Student: This site mixes exposed hydrophobic side chains with charged ones, across strands, loops and a helix. How should a binder cover the greasy parts while accommodating the charges? The target is a Bacteroidota transcriptional regulator, the AbiEi antitoxin of a type IV toxin-antitoxin system.

Its sequence is: MEKEGLLERLTHGIYLVPKKDELLGTLYPTTEEIAVEIAKRDKARIAPTGALALYQLGLSTQIPLKAVYLTDGAQRIITIGNSSIQFKKTAPRNLAIKDHLLMLIVQALKEIGQHKINDTHLEKLKPFVLQIDGEILKSQTKFAPVWVQKIITELRN

The starting minibinder, of 87 residues, is: SPDWQLIDREEGERFGERQLRSIERDLRRLLEGNGIPNADEIIRQVEREHRRNVQAFLSGRDPDAHAKYERFVDEVYARIYALAAAQ

The two are predicted to dock like this:
Amino acid sequence: MEKEGLLERLTHGIYLVPKKDELLGTLYPTTEEIAVEIAKRDKARIAPTGALALYQLGLSTQIPLKAVYLTDGAQRIITIGNSSIQFKKTAPRNLAIKDHLLMLIVQALKEIGQHKINDTHLEKLKPFVLQIDGEILKSQTKFAPVWVQKIITELRN
Amino acid sequence: SPDWQLIDREEGERFGERQLRSIERDLRRLLEGNGIPNADEIIRQVEREHRRNVQAFLSGRDPDAHAKYERFVDEVYARIYALAAAQ
């Protein structure tokens, strides 16, 4: 007799029904997939920040054990095996950039810091900046710190 | 749609009740098929333990709740087979 799948408790009030595979056993979603789904249920806007932002843009090769997101919703810490998701509540202005790629670039630059940005960083960031529609850059870059705005403008040229 | 789901507490309780109905159907077939008396009483005992397990799990009070419940169910089946063999 095969038992039905088991629930996993991620945090108070949030439970996961993972996929079961006959060959591979229990299959779990990625931390990003969980974070996005929680944000949808919270009706919250989230953005990766810190080491996660660097990793997602390929500016760091180290997968962070703690995936930190800015949120305008509930603060949460969700543990998944040896990894965690942290939602850090922030002011609405810090989430004003709606374009996901532009926000990711801004968070990565803030994590590196104005005085630590080098030519390798700029070379890796340029193709991402060029993928963003010009009207989005014009309307949304203004919500970033001025020094960040200057870097993004220079990468476009 | 994804093959996995995030669910809330109420959905978790409904998930637990669906599991219980499946378990009860299997147990009733086994008990009746082996002529075991007191089938309703045995099933009510399993109902109580299953619901207690679900609540302990959903609340986070007992991370071992699933394992404890599985041992309880195994003991119930072992008792049923012993009763059947004694006939």
């Amino acid at each position: 007799m095969e038992k039905e799948g088991l629930l996993e408790r991620l945090t108070h009030g949030i439970y996961l029904v993972p996929k079961k595979d006959e060959l591979l056993g229990t299959l779990y979603p990625t931390t990003e997939e969980i974070a996005v789904e929680i944000a949808k249920r919270d009706k919250a806007r989230i953005a990766p920040t810190g080491a996660l932002a660097l990793y997602q843009l390929g500016l760091s090769t180290q997968i962070p054990l703690k995936a930190v997101y800015l949120t305008d919703g509930a603060q949460r810490i969700i543990t998944i095996g040896n990894s965690s998701i942290q939602f850090k509540k922030t002011a609405p202005r810090n989430l004003a950039i709606k374009d996901h790629l532009l926000m990711l670039i801004v968070q990565a630059l803030k994590e590196i810091g104005q005085h630590k940005i080098n030519d390798t960083h700029l070379e890796k960031l340029k193709p991402f900046v060029l993928q963003i529609d010009g009207e989005i850059l014009k309307s949304q870059t203004k919500f970033a710190p001025v020094w960040v705005q200057k870097i993004i403008t220079e990468l476009r040229n | 749609s994804p093959d996995w789901q995030l669910i809330d507490r109420e959905e978790g309780e409904r998930f637990g009740e669906r599991q219980l109905r499946s378990i009860e159907r299997d147990l009733r077939r086994l008990l009746e098929g082996n002529g075991i008396p007191n089938a309703d009483e045995i099933i009510r005992q399993v109902e109580r333990e299953h619901r207690r397990n679900v609540q302990a799990f959903l609340s986070g009070r007992d991370p071992d709740a699933h394992a404890k419940y599985e041992r309880f169910v195994d003991e119930v089946y072992a008792r049923i087979y012993a009763l059947a063999a004694a006939q």

Tutor: We can compare each variant with the best design so far. All structures and binding outcomes here are computed predictions, not measurements.

Student: Does Phe15 to Leu, in the binder's first helix, give stronger binding than the starting design?

Tutor: No, predicted binding weakens. Phe15 rests against the target's Gly5, Leu7 and Val17. Leucine may cover that patch less well than the broad ring, but this variant has no reliable modelled placement to show it. Phe15 stays.

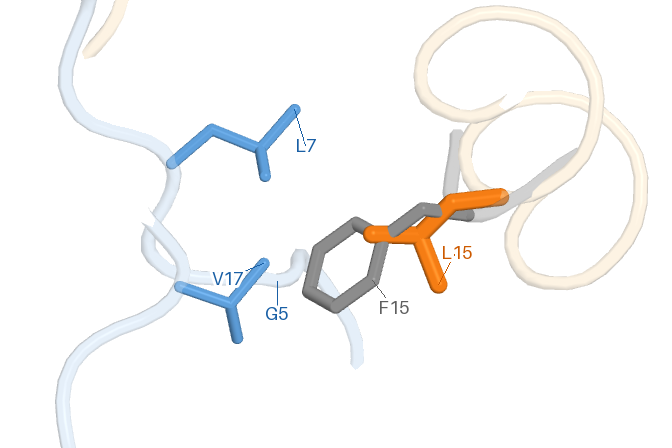
Phe15 to Leu, with the old side chain gray, the new one orange, and target Gly5, Leu7 and Val17 blue. Each close-up shows one of several predicted models, with close polar atoms joined by dashes; the text counts only contacts that most of the models share.

Student: Should I prioritize Ile7 to Asp, in the binder's strand?

Tutor: No, expected binding falls. Ile7 pairs its backbone with target Tyr15 and nestles among target Leu7, Tyr15 and Val17. The variant's position is uncertain, but a carboxylate would probably pay dearly for shedding water in such hydrophobic surroundings.

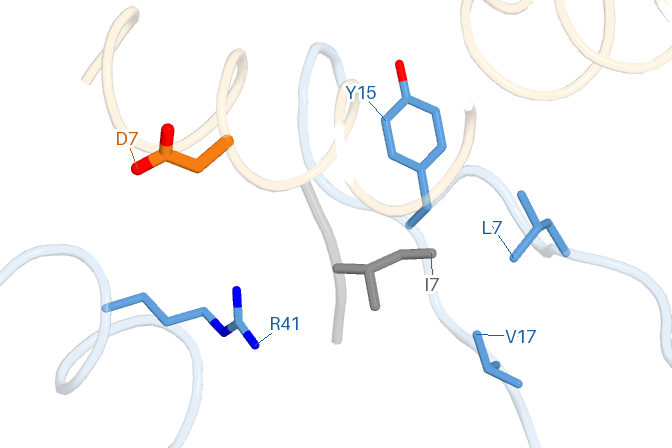
Ile7 to Asp, overlaid on the earlier design's pose, with target Leu7, Tyr15, Val17 and Arg41.

Student: With Gln5 to Asp, in the same strand, would binding suffer?

Tutor: Yes, it is predicted to suffer. Gln5 lies against target Val17, and their backbones share a hydrogen bond. No dependable arrangement emerges for the variant. Aspartate generally favors strands less than glutamine does, so it may unsettle this pairing.

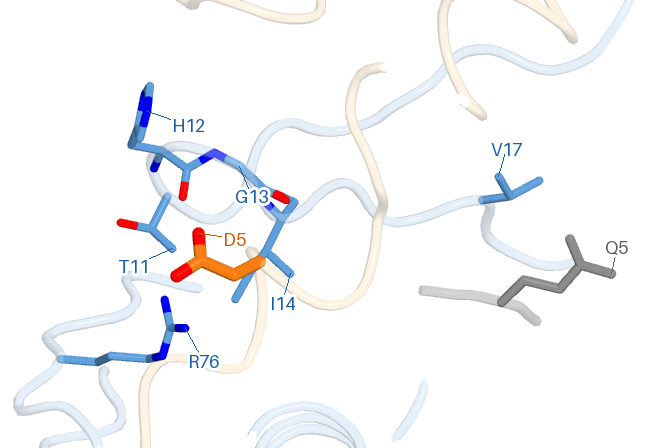
Gln5 to Asp, overlaid on the earlier design's pose, with target residues including Ile14 and Val17.

Student: Which way does affinity move with Leu58 to Lys, in the binder's second helix?

Tutor: Downward, in the prediction. Leu58 leans on target Tyr15, and its backbone hydrogen-bonds to target Arg9 and Tyr15. The lysine version cannot be placed with confidence; plausibly a charged tip is a poor replacement for a compact hydrophobic group here.

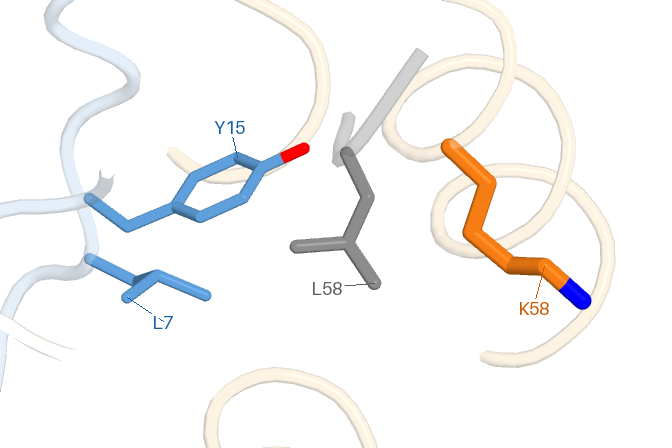
Leu58 to Lys, with target Leu7 and Tyr15.

Student: Does Asp8 to Met, in the loop after the binder's strand, strengthen binding?

Tutor: No, computed binding weakens, so the starting design remains the best so far. Asp8 only grazes target Gly13, Tyr15 and Arg41, and the variant's geometry is unresolved. Losing a negative charge near that arginine might matter, but these contacts do not settle it.

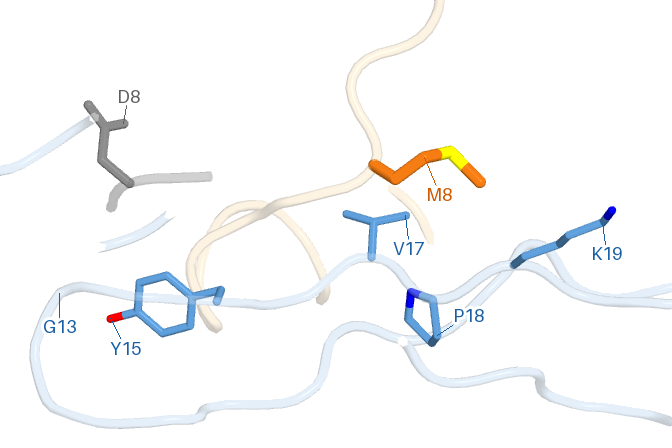
Asp8 to Met, overlaid on the earlier design's pose, with target residues including Gly13 and Tyr15.

Student: Is Asp3 to Gly, in the binder's opening loop, one to prioritize?

Tutor: Yes, predicted binding rises greatly. Asp3 forms a salt bridge with target Lys19, whereas glycine merely brushes target Val17, Pro18 and Lys19. Elsewhere, binder Phe57 gains contact with target Tyr15, binder Tyr77 reaches target Lys3, and binder His66 hydrogen-bonds to the backbone of target Leu7. Some contacts with target Glu4, Gly5 and Arg9 disappear.

An exposed salt bridge can be worth little, and glycine's flexibility may let the whole binder settle differently. This becomes the best design so far.

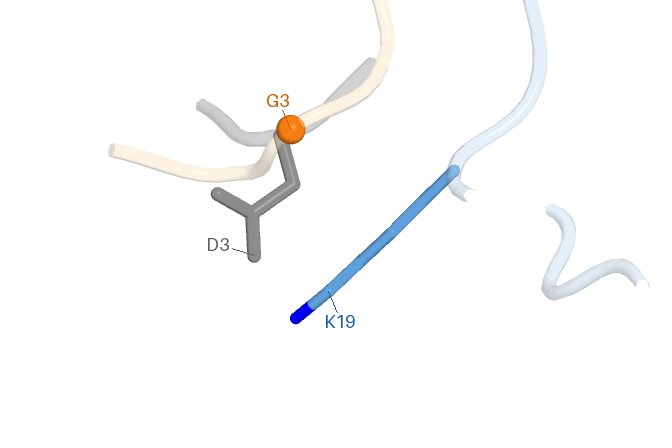
Asp3 to Gly, with target Lys19.

Student: If Ser59 to Asp were added in the binder's second helix, would binding suffer?

Tutor: Yes, modelled binding suffers, so Ser59 stays. Either residue only skims target Arg9, and aspartate makes no salt bridge. The backbone of binder Leu58 regains its hydrogen bond to that arginine, but binder Phe57, His66 and Tyr69 lose contacts with target Tyr15, Leu7 and Leu6, respectively. Those losses may outweigh the gain.

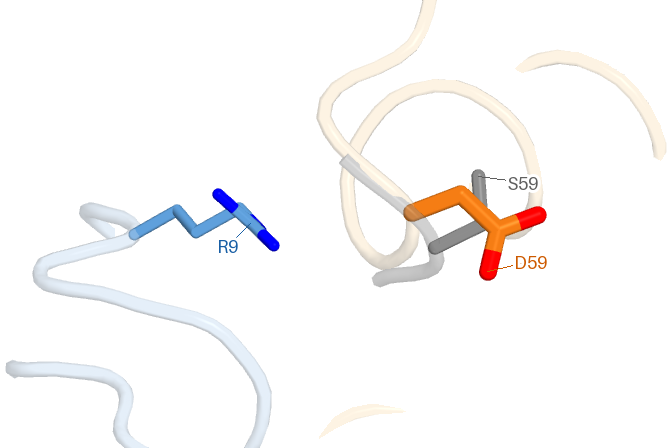
Ser59 to Asp, with target Arg9.

Student: Where does affinity go with Phe57 to Val, in that same helix?

Tutor: Predicted affinity goes up. Phenylalanine touches target Leu7, Glu8, Arg9 and Tyr15, while valine keeps only Leu7 and Glu8. However, binder Leu58 now reaches target Leu7, binder His66 meets target Glu8, and binder Tyr69 hydrogen-bonds to the backbone of target Leu7, although binder Ile7 loses target Val17. The smaller side chain may let its neighbors approach more closely. Val57 is carried forward with Gly3.

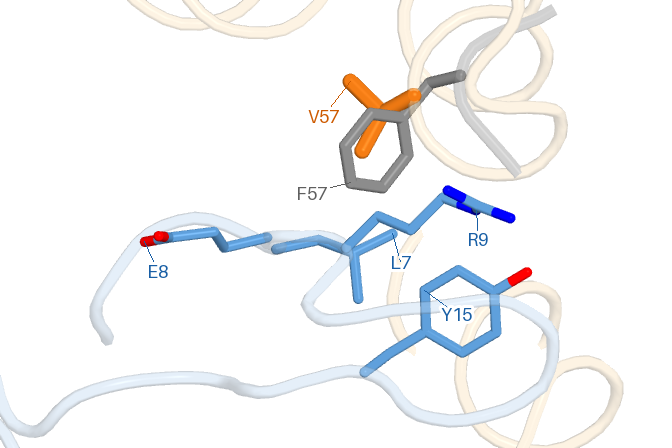
Phe57 to Val, with target Leu7, Glu8, Arg9 and Tyr15.

Student: Does Tyr69 to Arg, in the binder's third helix, bring stronger binding?

Tutor: No, binding is expected to weaken. Tyrosine lies against target Leu6 and Leu7 and hydrogen-bonds to the latter's backbone. Arginine makes only glancing contact with those residues and target Gly5, and binder Val57, Leu58 and Val73 also lose contacts. The ring seems to suit these leucines better than a flexible, charged chain, so it stays.

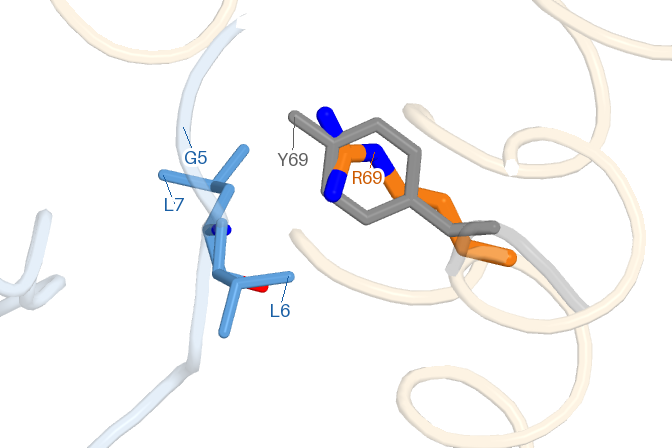
Tyr69 to Arg, with target Gly5, Leu6 and Leu7.

Student: Should Arg9 to Pro, in the binder's first helix, be high on my list?

Tutor: No, move it down; predicted binding falls. Arginine contacts target Tyr15, and proline keeps that contact while adding target Gly13, so the contacts do not explain the decline. Proline's constrained backbone or the lost charge could be responsible.

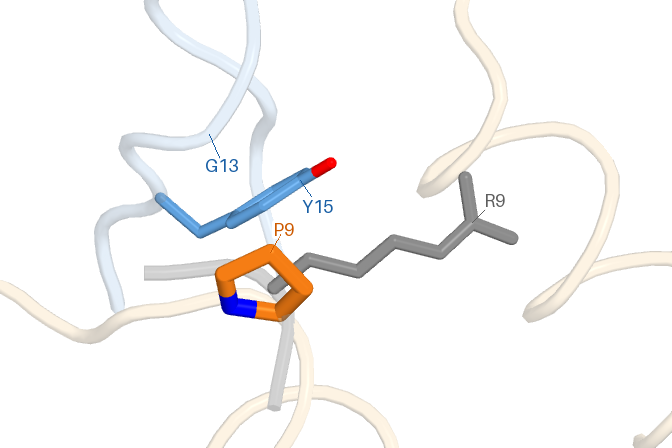
Arg9 to Pro, with target Gly13 and Tyr15.

Student: Would the binder mutation Phe15 to Ile hurt binding?

Tutor: No, computed binding holds about steady. Isoleucine keeps target Val17 but loses target Leu7, as does binder Tyr69. Meanwhile, target Glu4 gains a salt bridge from binder Arg18 and a hydrogen bond from binder Gln19, which may compensate. The ring therefore appears replaceable in this background, but without an improvement, Phe15 is retained.

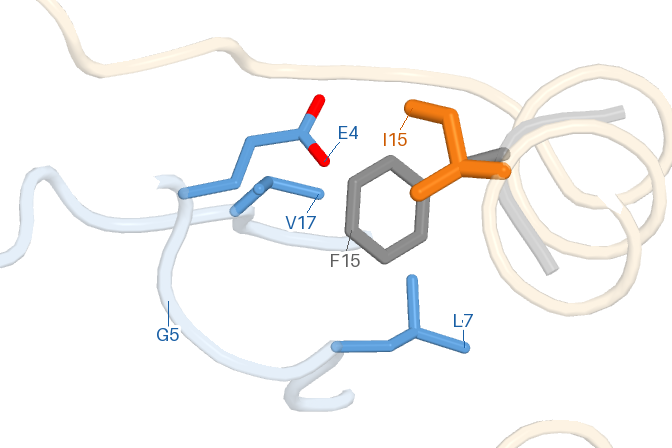
Phe15 to Ile, with target Glu4, Gly5, Leu7 and Val17.

Student: In which direction does Gln5 to Val, in the binder's strand, shift affinity?

Tutor: Downward, as modelled. Both residues pair their backbone with target Val17. Valine also packs against it, and binder Gly3 gains a backbone hydrogen bond with target Lys19. These contacts leave the result unexplained, and strand preference cannot account for it either, since valine favors strands. Gln5 stays.

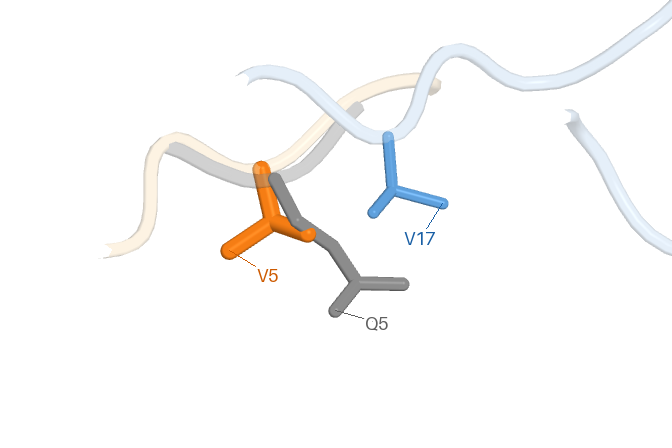
Gln5 to Val, with target Val17.

Student: Does the binder mutation Leu58 to Arg improve on the best design so far?

Tutor: No, predicted binding weakens sharply. Leucine here covers target Leu7 and Tyr15, with its backbone hydrogen-bonded to the tyrosine. With arginine, there is no trustworthy picture of the complex. Together with the lysine result, this suggests that the patch tolerates long, positively charged side chains poorly.

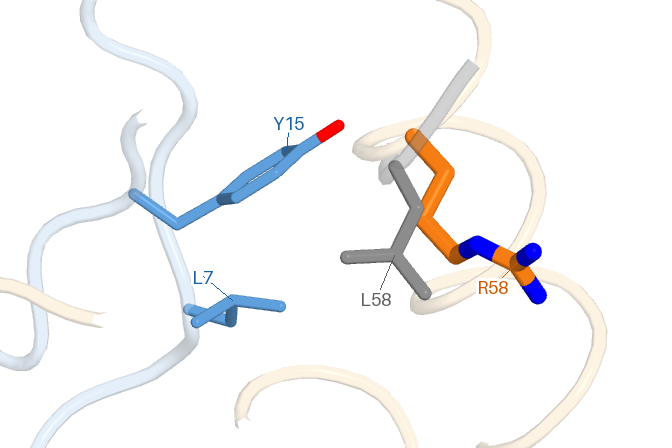
Leu58 to Arg, with target Leu7 and Tyr15.

Student: Should I prioritize Ile7 to Asp now that the binder carries Gly3 and Val57?

Tutor: No, expected binding falls steeply. Isoleucine both touches target Tyr15 and pairs with its backbone, while the aspartate variant again has no clear placement. In both backgrounds, the likely problem is a charged, poor strand former at a hydrophobic strand edge.

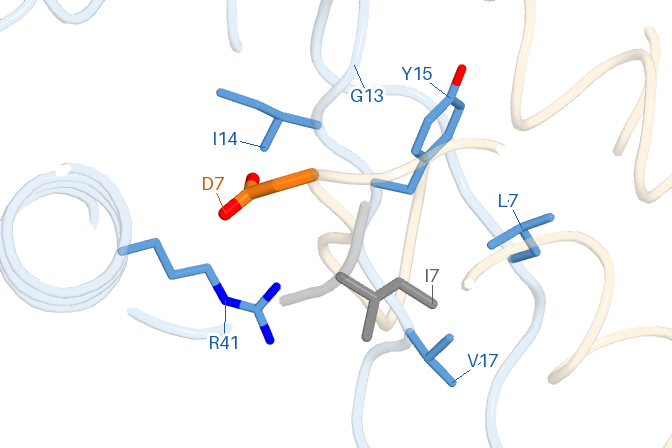
Ile7 to Asp, overlaid on the earlier design's pose, with target residues including Leu7, Tyr15 and Val17.

Student: Would binding suffer with Ile7 to Leu at that position?

Tutor: No, it is actually predicted to improve. Leucine keeps the backbone hydrogen bond to target Tyr15 but loses the packing against it. Binder Leu6 also loses contact with target Leu16, and binder His66 loses its hydrogen bond to target Leu7. The contacts do not explain the gain, though the position remains hydrophobic and paired. The mutation joins the best design so far.

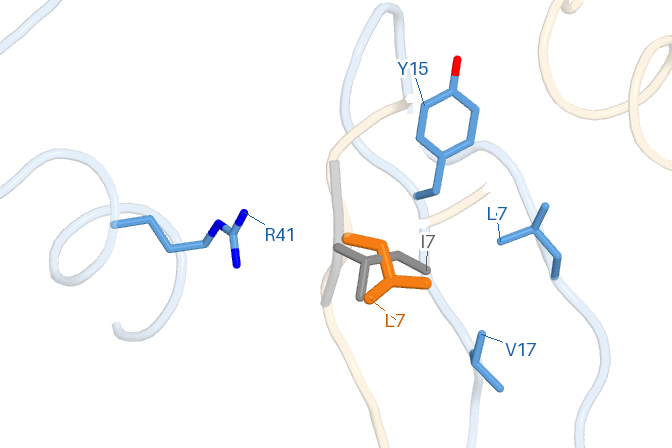
Ile7 to Leu, with target Leu7, Tyr15, Val17 and Arg41.

Student: How does affinity move with the binder mutation Leu58 to Val?

Tutor: It stays about where it is in the prediction. Valine preserves the packing and backbone hydrogen bond with target Tyr15 but no longer reaches target Leu7, to which binder Tyr69 also loses its hydrogen bond. A smaller hydrophobic residue seems sufficient, but it offers no advantage, so Leu58 remains.

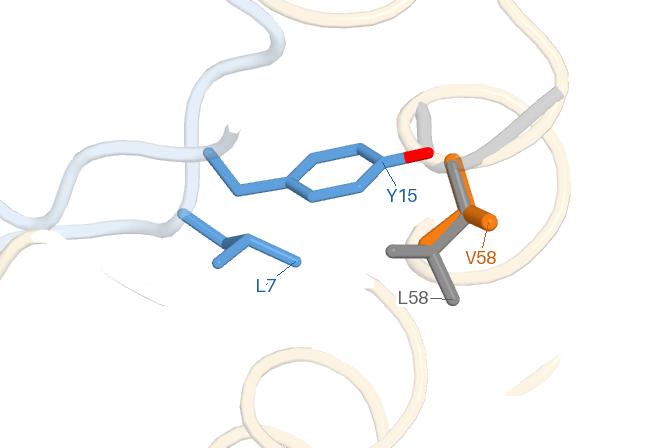
Leu58 to Val, with target Leu7 and Tyr15.

Student: Does Gly12 to Val, in the binder's first helix, make binding stronger?

Tutor: No, modelled binding weakens. Glycine scarcely reaches target Leu7, whereas valine presses against target Leu7 and Tyr15. Binder His66 regains its hydrogen bond to target Leu7, but binder Leu58 loses its packing there and binder Tyr69 its hydrogen bond. The added bulk may displace better-placed neighbors, and Gly12 is kept.

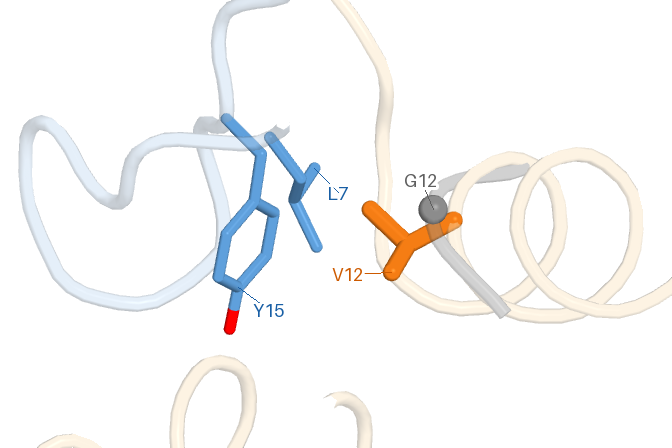
Gly12 to Val, with target Leu7 and Tyr15.

Student: Which design is best overall?

Tutor: The one combining Asp3 to Gly, Phe57 to Val and Ile7 to Leu. It is predicted to bind far better than the start, with a confidently modelled interface.

Its sequence is: SPGWQLLDREEGERFGERQLRSIERDLRRLLEGNGIPNADEIIRQVEREHRRNVQAVLSGRDPDAHAKYERFVDEVYARIYALAAAQ

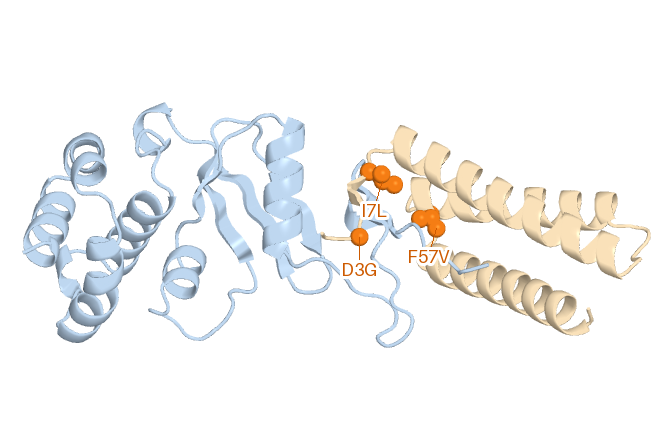
The whole final complex, with the target pale blue, the binder pale orange, and side chains that differ from the start as orange spheres.

Student: So what does this target want from a binder?

Tutor: The predictions favor a strand whose positions 5 and 7 pair with the backbone of target Val17 and Tyr15. Glutamine does best among the residues tried at 5, and hydrophobic leucine at 7. Alongside them, binder Trp4 covers target Leu16, Pro18 and Pro29, and binder Leu6 meets target Ile14 and Ile38, though no variant tests either.

Around target Leu6, Leu7, Tyr15 and Val17, they favor hydrophobic binder side chains of suitable size: Phe or Ile at 15, Val over Phe at 57, Leu or Val at 58, and Tyr at 69. Glycine is preferred at binder positions 3 and 12. The final model meets the target's Arg41, Glu4 and Lys3 with salt bridges from binder Asp8 and Glu11, Arg18, and Asp74, respectively.

On the binder, the predictions argue against Asp at 3, 5, 7 or 59, Lys or Arg at 58, and Arg at 69. They also disfavor Val at 5 or 12, Met at 8, Pro at 9 and, in the starting background, Leu at 15. Overall, they favor keeping charge off the hydrophobic patch and leaving room for neighbors to fit, even when the mutated residue itself touches less of the target.